# Antibody Fv mutations against a HotDog ACOT-type domain

The target is a HotDog ACOT-type domain-containing protein from Victivallales.

Target sequence: MSQSPEQLPFFLGSRLVKELDLGVGGNLYGGRMLDFTAEQAAIHAARCTGESHPVGYRFSEFYLTRPVKAGEILDFYAGKPEFGRSSVTFSIEARVGGERALRGECTFVAIGPDGRKKALKERKP

Starting Fv, numbered sequentially along each chain: VH: QVQLVQSGAEVKKPGASVKVSCKASGYTFTKTAIHWVRQAPGQGLEWMGYINPKTGRTKYNEKFKGKATMTSDTSASTAYMELSSLRSDDTAVYYCARGYHRSSYFYYWGQGTTVTVSS VL: DIVMTQSPSTLSASVGDRVTITCKASQSISKYLAWYQQKPGKAPKLLISDASSLQSGVPSRFSGSGSGTEFTLTISSLQPDDFATYFCQQDVINEYTFGQGTKLEIK

Backbone model:
Amino acid sequence: MSQSPEQLPFFLGSRLVKELDLGVGGNLYGGRMLDFTAEQAAIHAARCTGESHPVGYRFSEFYLTRPVKAGEILDFYAGKPEFGRSSVTFSIEARVGGERALRGECTFVAIGPDGRKKALKERKP
Amino acid sequence: QVQLVQSGAEVKKPGASVKVSCKASGYTFTKTAIHWVRQAPGQGLEWMGYINPKTGRTKYNEKFKGKATMTSDTSASTAYMELSSLRSDDTAVYYCARGYHRSSYFYYWGQGTTVTVSS
Amino acid sequence: DIVMTQSPSTLSASVGDRVTITCKASQSISKYLAWYQQKPGKAPKLLISDASSLQSGVPSRFSGSGSGTEFTLTISSLQPDDFATYFCQQDVINEYTFGQGTKLEIK
Repeated sequence: MSQSPEQLPFFLGSRLVKELDLGVGGNLYGGRMLDFTAEQAAIHAARCTGESHPVGYRFSEFYLTRPVKAGEILDFYAGKPEFGRSSVTFSIEARVGGERALRGECTFVAIGPDGRKKALKERKP
Repeated sequence: QVQLVQSGAEVKKPGASVKVSCKASGYTFTKTAIHWVRQAPGQGLEWMGYINPKTGRTKYNEKFKGKATMTSDTSASTAYMELSSLRSDDTAVYYCARGYHRSSYFYYWGQGTTVTVSS
Repeated sequence: DIVMTQSPSTLSASVGDRVTITCKASQSISKYLAWYQQKPGKAPKLLISDASSLQSGVPSRFSGSGSGTEFTLTISSLQPDDFATYFCQQDVINEYTFGQGTKLEIK
């Protein structure tokens, strides 16, 4: 009996939304959502690659798909990573109570001390 | 394995209401939303809305606000969709559906429930 | 609201033909499009997710392509089992609109 594959199998972490995170309309400010998302993505990229500080290279079209209120918890998930020589790419979502609040795609790269791209240390899904 | 089993066909008169059930098994019921999709005879698919069983939160297609009410019972792993003030143009097959974990592409569908509204 | 428009509404073809069905979105939906097959009296079956990802158990003669606003479903060599109605569906902003459907009939 076949089972459906998990599209976003990697739980990255959670973030409590506080009143200090809100914009003028009483919803989580979009910039704070993107900040939370980038932080979770960078940590995930580091764990997948063994790099201590991989650099954000490309954040693809992000959709913010519902308003988020103070007191809600964002849960972050990633899809299967795809590796290049120096890069890792994965989809990312933030969810509130299982409902999507953000979706997009991230690419991070390994950079050497000379500021140039270098081969990844690991390719750990 | 994931299954969605819906209640049986209903025949109703105009003005009545109907409550269709969708019993889920083979997964943790609260992990994904249950969506409802309508198909009138000879017509295409229309998304009606969903319920998040964990929170009870719903979202409705604007066309069905005031017509449909979606609820769930987590202890019975069952979602419900009630149609009120039935009219003949509510005659359709009603499906429940869900995606994979954390996905909303509808991989799993119930068998459909035919609701017929006639005088 | 995002409107999904399929073309053609009906397509007549013979076994062995290559056919293409088009789905257009009223605004960019990135890659977030699915294709479904539905036979009379049955629930729809998911064929393709994320524009081009073929679901397990779906024959390789089916393929999907596109991003942004224009998407295609291609069947490279029709088989008798492929005569059905096909629907596209977007899922970019928690709105789950379907195209109106394309009925693929035997000629």

All structures and binding effects described here are predicted by computation, not measured experimentally.

## Heavy CDR3

Should heavy Ser104Asp be made, recognition of the target is predicted to improve. The serine hydrogen-bonds to target Arg100, whereas aspartate forms salt bridges with target Arg95 and Arg100. Charge complementarity probably outweighs a lost backbone hydrogen bond from heavy Arg102 to target Arg95. The mutant becomes the incumbent, the design on which subsequent steps build.

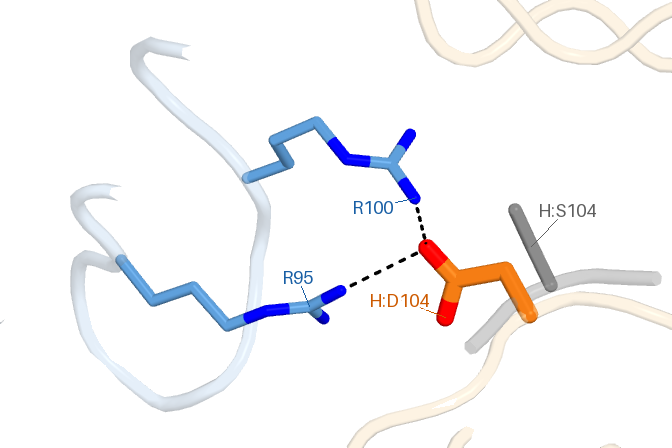
Heavy Ser104Asp, with the old side chain gray, the new one orange, and target Arg95 and Arg100 blue. Here and below, any dashes link polar atoms that lie close in one sampled model; only those that persist from model to model count as bonds in the text.

With heavy Tyr100Val in place, the binder is predicted to underperform the incumbent. Tyrosine lies against target Ser4, Pro5 and Glu6, while valine reaches only Pro5. Heavy Tyr107 gains contact with that proline, but heavy Arg102 and Ser103 lose contacts with target Leu8 and Gln7, suggesting an unfavorable loop adjustment. Tyrosine stays.

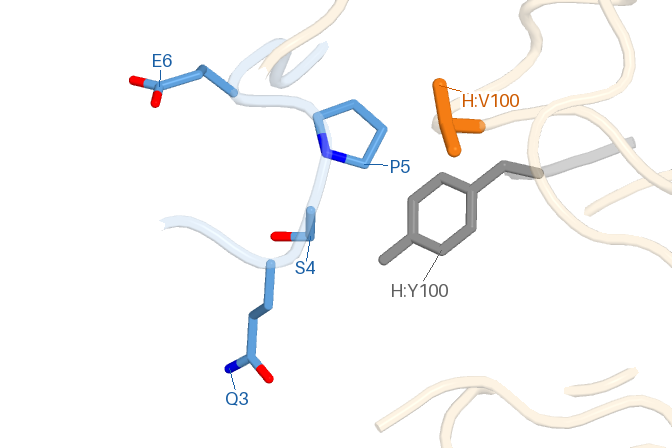
Heavy Tyr100Val beside target Ser4, Pro5 and Glu6.

## Around target Tyr63, Glu99 and Arg100

Light Val92Phe + Asn94Asp appears to impair modelled binding severely. In the incumbent, the valine rests on target Tyr63 and the asparagine hydrogen-bonds to the side chain and backbone of target Arg100. The mutant cannot be placed reliably, and neither mutation can be blamed individually. Both are dropped.

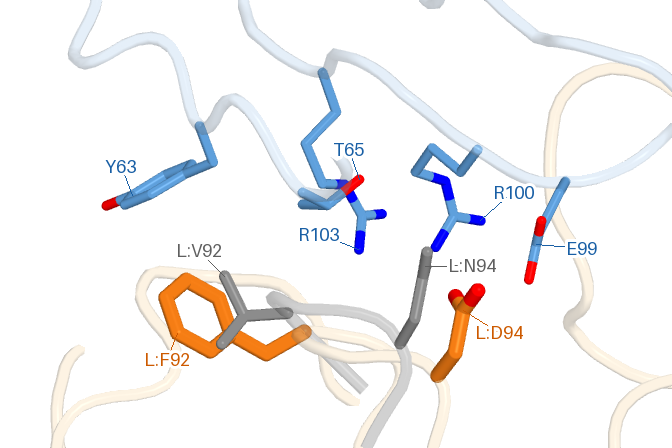
Light Val92Phe + Asn94Asp near target Tyr63, Thr65 and Arg100.

The short version for light Asp91Tyr: much worse predicted binding. Aspartate engages target Arg100 and Arg103 through salt bridges and backbone hydrogen bonds. The tyrosine variant yields no dependable binding geometry, plausibly because a bulky neutral ring cannot replace that charge pairing. Aspartate is retained.

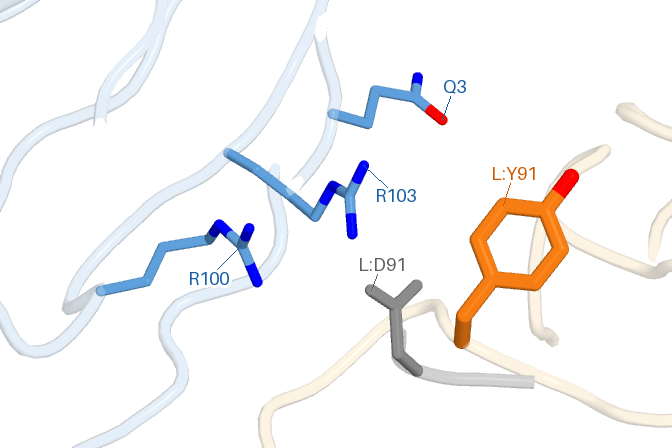
Light Asp91Tyr with target Arg100 and Arg103.

Should heavy Arg57Ala + light Tyr96Phe be introduced, recognition is expected to deteriorate. Heavy Arg57 lies against target Glu99 and forms a salt bridge with it, despite the nearby positive charge of target Arg66. Light Tyr96 only grazes target Arg100. Neither replacement holds a stable contact. The lost bridge is a plausible cause, though this step does not isolate it, and the pair is discarded.

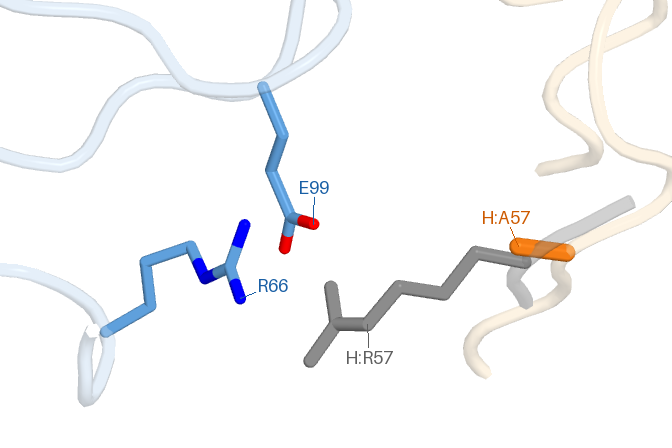
Heavy Arg57Ala with target Arg66 and Glu99.

With heavy Asp104Tyr in place, predicted binding falls far below the incumbent's. The carboxylate bridging target Arg95 and Arg100 is gone, and no trustworthy pose emerges. Since the original serine supports a complex without any charge, the ring's bulk may add to the damage. Aspartate remains.

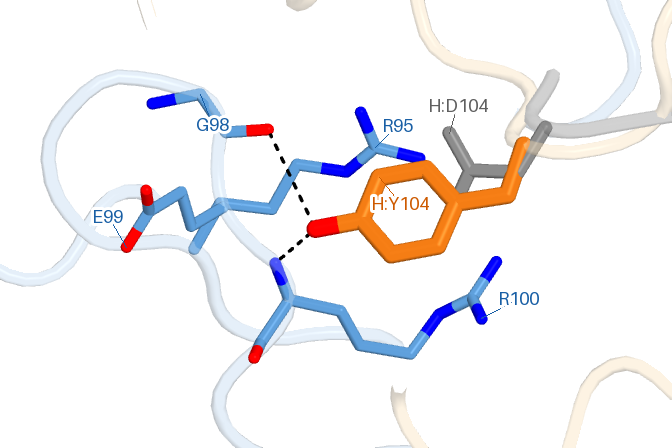
Heavy Asp104Tyr near target Arg95 and Arg100.

Light Ser30Asn appears to have essentially no effect on computed binding. Serine sits against target Tyr63, while asparagine brushes target Glu61 and Tyr63. This exchange of small polar residues seems peripheral to the interface and is not adopted.

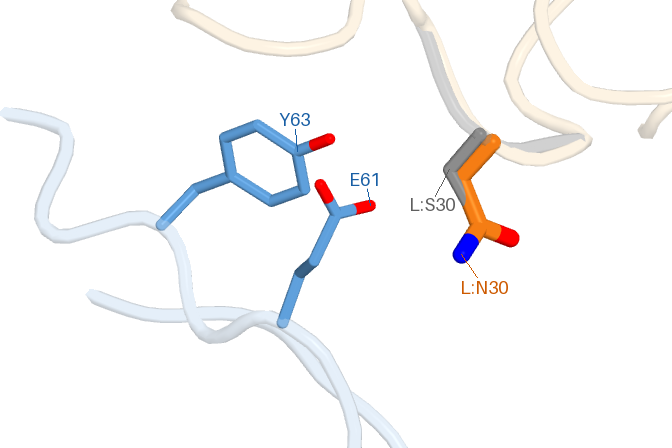
Light Ser30Asn beside target Glu61 and Tyr63.

The prediction for heavy Asn52Phe, in short: likely better binding. Asparagine's hydrogen bond to the backbone of target Gly97 gives way to ring packing against target Gly98 and Glu99. Glycine leaves its backbone accessible, which may suit a flat aromatic face. Although light Ser30 loses contact with target Tyr63, the mutant becomes the incumbent.

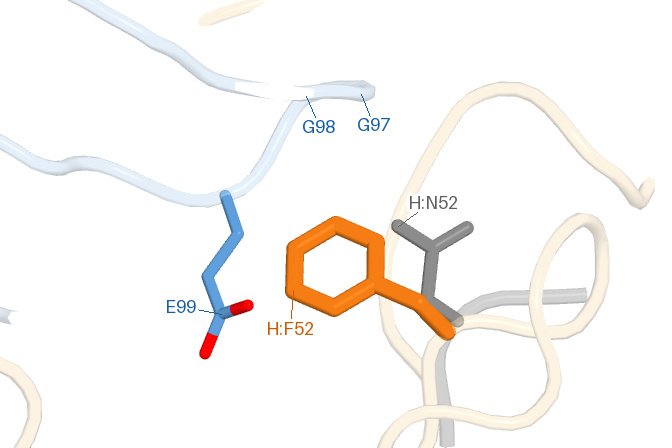
Heavy Asn52Phe with target Gly97, Gly98 and Glu99.

## The target's N-terminal segment and the neighboring charged patch

Should heavy Tyr100Ala be made, recognition is predicted to continue roughly unaltered. Alanine keeps the contact with target Pro5 but not Glu6, and heavy Tyr105 leaves target Gln7. The ring thus seems dispensable; valine's earlier penalty may reflect its branched shape or the different background. The incumbent stands.

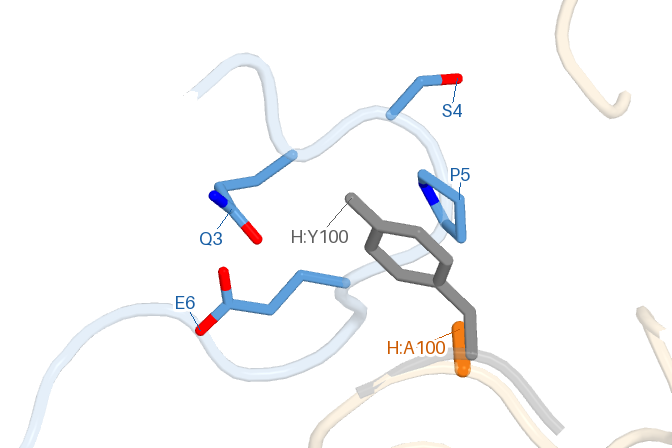
Heavy Tyr100Ala beside target Pro5 and Glu6.

With heavy His101Tyr in place, the binder is expected to match the incumbent. Either ring rests against target Glu6. Heavy Arg102 loses its salt bridge to that glutamate at no evident net cost. Histidine is kept.

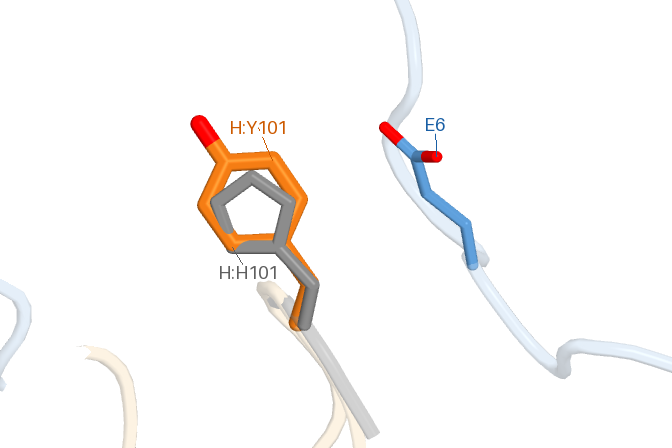
Heavy His101Tyr with target Glu6.

Heavy His101Asp appears to leave modelled binding about the same. Histidine's packing is replaced by a negative charge near target Glu6, and heavy Tyr100 also loses contact with that residue. These contacts do not explain the absence of a penalty. The mutation is not carried forward.

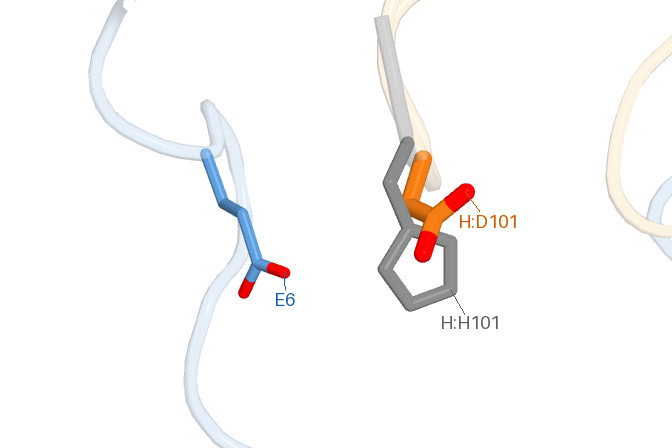
Heavy His101Asp with target Glu6.

The short version for light Tyr96Lys: worse predicted binding. Tyrosine's glancing contact with target Arg100 becomes a close approach of positive charges, which probably repel. Heavy Arg102 also trades its bonds to target Glu6 and Leu8 for a backbone hydrogen bond to target Arg95, and heavy Ser103 loses packing against target Gln7. Tyrosine stays.

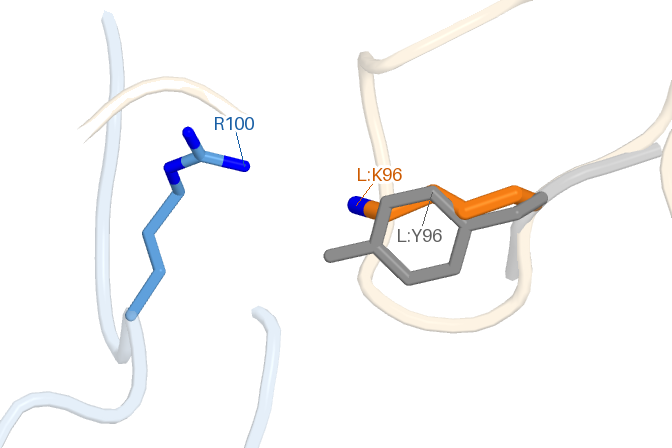
Light Tyr96Lys beside target Arg100.

Should heavy Arg102Lys + Ser103Phe be made, recognition is predicted to deteriorate. The original pair holds target Glu6 by a salt bridge, and target Gln7 and the Leu8 backbone by hydrogen bonds. Lysine instead meets target Pro9, Tyr77 and Arg95, while phenylalanine lies against target Glu93. Heavy Tyr105 and light Ser49 also release target Gln7. A looser hold on the N-terminal segment may be responsible, and the pair is rejected.

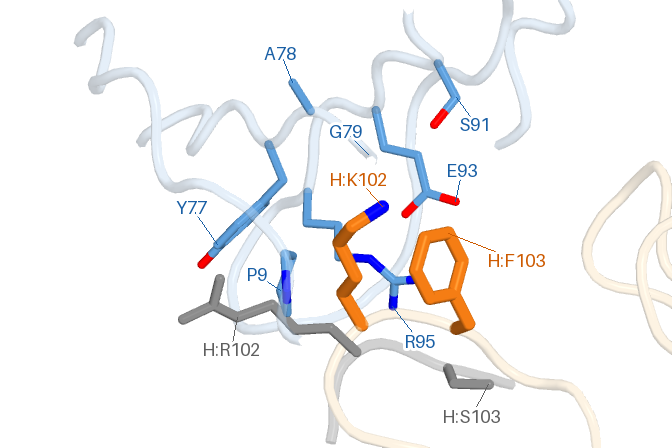
Heavy Arg102Lys + Ser103Phe among target Pro9, Tyr77, Glu93 and Arg95.

With heavy Arg57Tyr + light Ser28Ile in place, the binder is predicted to trail the incumbent by a wide margin. Tyrosine still touches target Glu99 but cannot form the salt bridge. Light residue 28 makes only marginal contact in either form, and light Ile93 loses target Tyr63. Both steps that remove heavy Arg57 fare poorly, suggesting that its charge matters, although each carries a second mutation. The incumbent is unchanged.

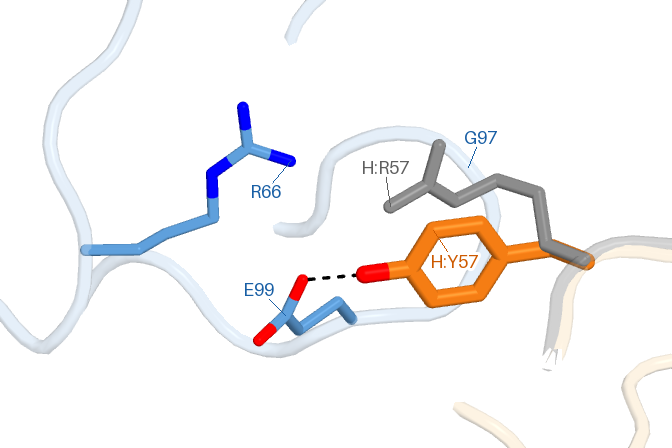
Heavy Arg57Tyr near target Arg66 and Glu99, with the old binder superimposed on the new pose.

Heavy Tyr100Ala + Ser103Phe appears to improve computed binding. Alanine keeps target Pro5 while giving up Glu6, and phenylalanine exchanges serine's contacts with target Gln7 for packing against Pro5. Heavy Tyr107 joins them on the proline, as heavy Tyr105 and light Ser49 leave target Gln7.

Alanine alone is neutral in this same incumbent, so phenylalanine seems to supply the gain in its presence. Aromatic faces pair well with proline rings, and the smaller neighbor may make room for that arrangement. Both mutations enter the incumbent.

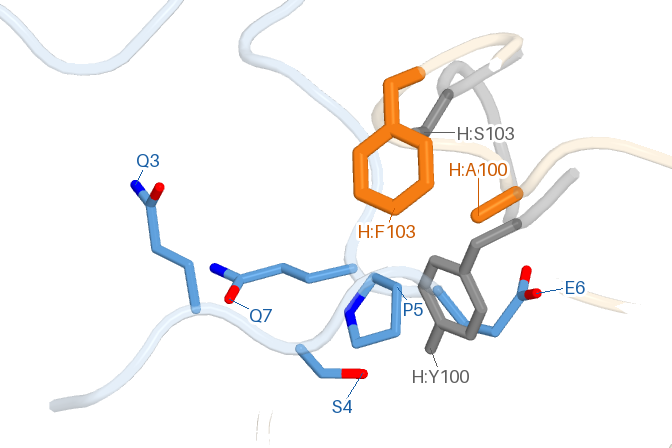
Heavy Tyr100Ala + Ser103Phe around target Pro5, Glu6 and Gln7.

The prediction for light Asp91Glu + Tyr96Trp, in brief: likely worse binding. Glutamate preserves the salt bridges to target Arg100 and Arg103, but the backbone hydrogen bond to Arg100 disappears. Tryptophan loses tyrosine's faint contact there, and heavy Arg57 no longer packs against target Glu99. The larger side chains may together disturb the fit, and neither is kept.

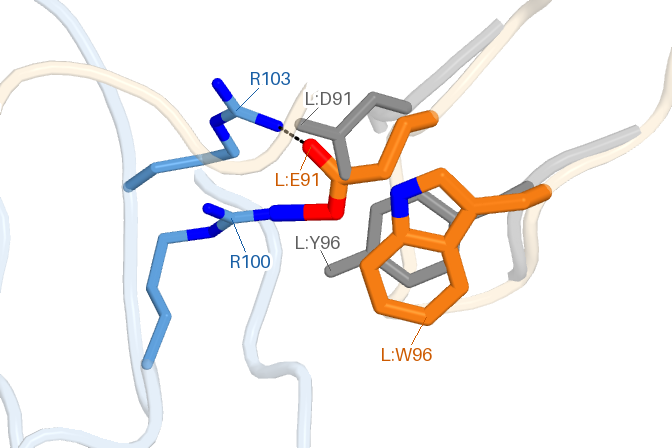
Light Asp91Glu + Tyr96Trp with target Arg100 and Arg103.

Should heavy Arg102Lys + light Ser56Gly be introduced, recognition is expected to remain much the same. Lysine keeps arginine's packing against target Gln7 but lacks its hydrogen bonds to the backbone of target Ser4 and Pro5, which may therefore contribute little. Light residue 56 has no persistent target contact in either form. The pair is not adopted.

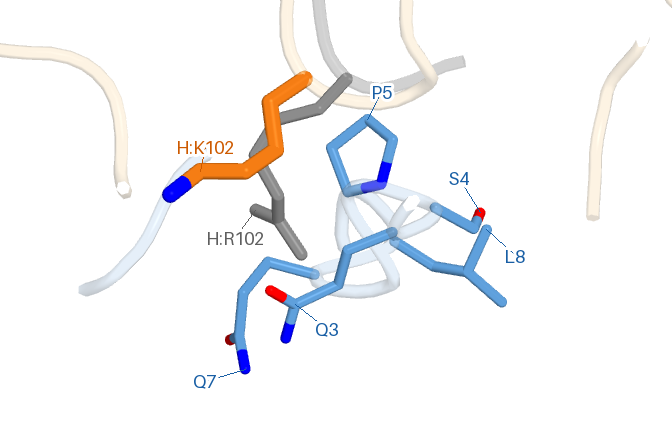
Heavy Arg102Lys near target Ser4, Pro5 and Gln7.

## The assembled interface

The best design overall carries heavy Asn52Phe + Tyr100Ala + Ser103Phe + Ser104Asp and an unchanged light chain. It is predicted to bind far better than the starting Fv, with moderate confidence in the modelled interface.

Final Fv: VH: QVQLVQSGAEVKKPGASVKVSCKASGYTFTKTAIHWVRQAPGQGLEWMGYIFPKTGRTKYNEKFKGKATMTSDTSASTAYMELSSLRSDDTAVYYCARGAHRFDYFYYWGQGTTVTVSS VL: DIVMTQSPSTLSASVGDRVTITCKASQSISKYLAWYQQKPGKAPKLLISDASSLQSGVPSRFSGSGSGTEFTLTISSLQPDDFATYFCQQDVINEYTFGQGTKLEIK

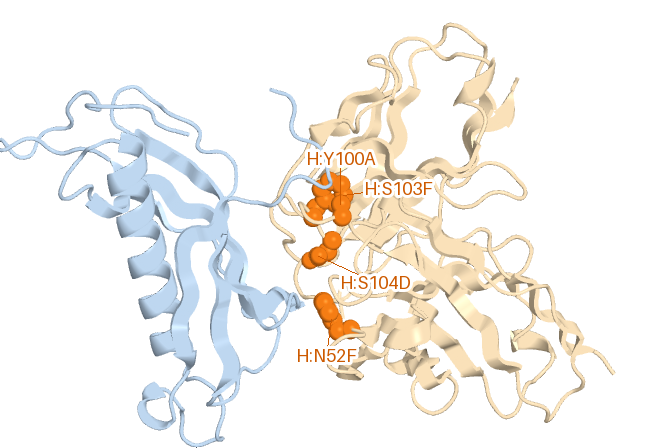
The whole final complex, with the target pale blue, the binder pale orange, and side chains that differ from the start as orange spheres.

The predictions favor short acidic side chains facing the target's arginines: heavy Asp104 at target Arg95 and Arg100, and light Asp91 at target Arg100 and Arg103. Light Asn94 adds hydrogen bonds nearby. Around target Gly98 and Glu99, they favor an aromatic ring at heavy 52 and probably a positive charge at heavy 57, alongside a hydrogen bond from heavy Tyr50.

At target Pro5, the preferred arrangement is nonpolar, combining small heavy Ala100 with the rings of heavy Phe103 and Tyr107. Light Tyr32, Val92 and Ile93 cover target Tyr63. Heavy 101 and light 30 tolerate the substitutions tried, whereas the outcome with lysine at heavy 102 varies with context.

The predictions argue against tyrosine in place of either key aspartate, lysine at light 96 and valine at heavy 100. On the less direct evidence of paired mutations, they also discourage removing heavy Arg57 or enlarging the light CDR3 side chains, even where charge is conserved.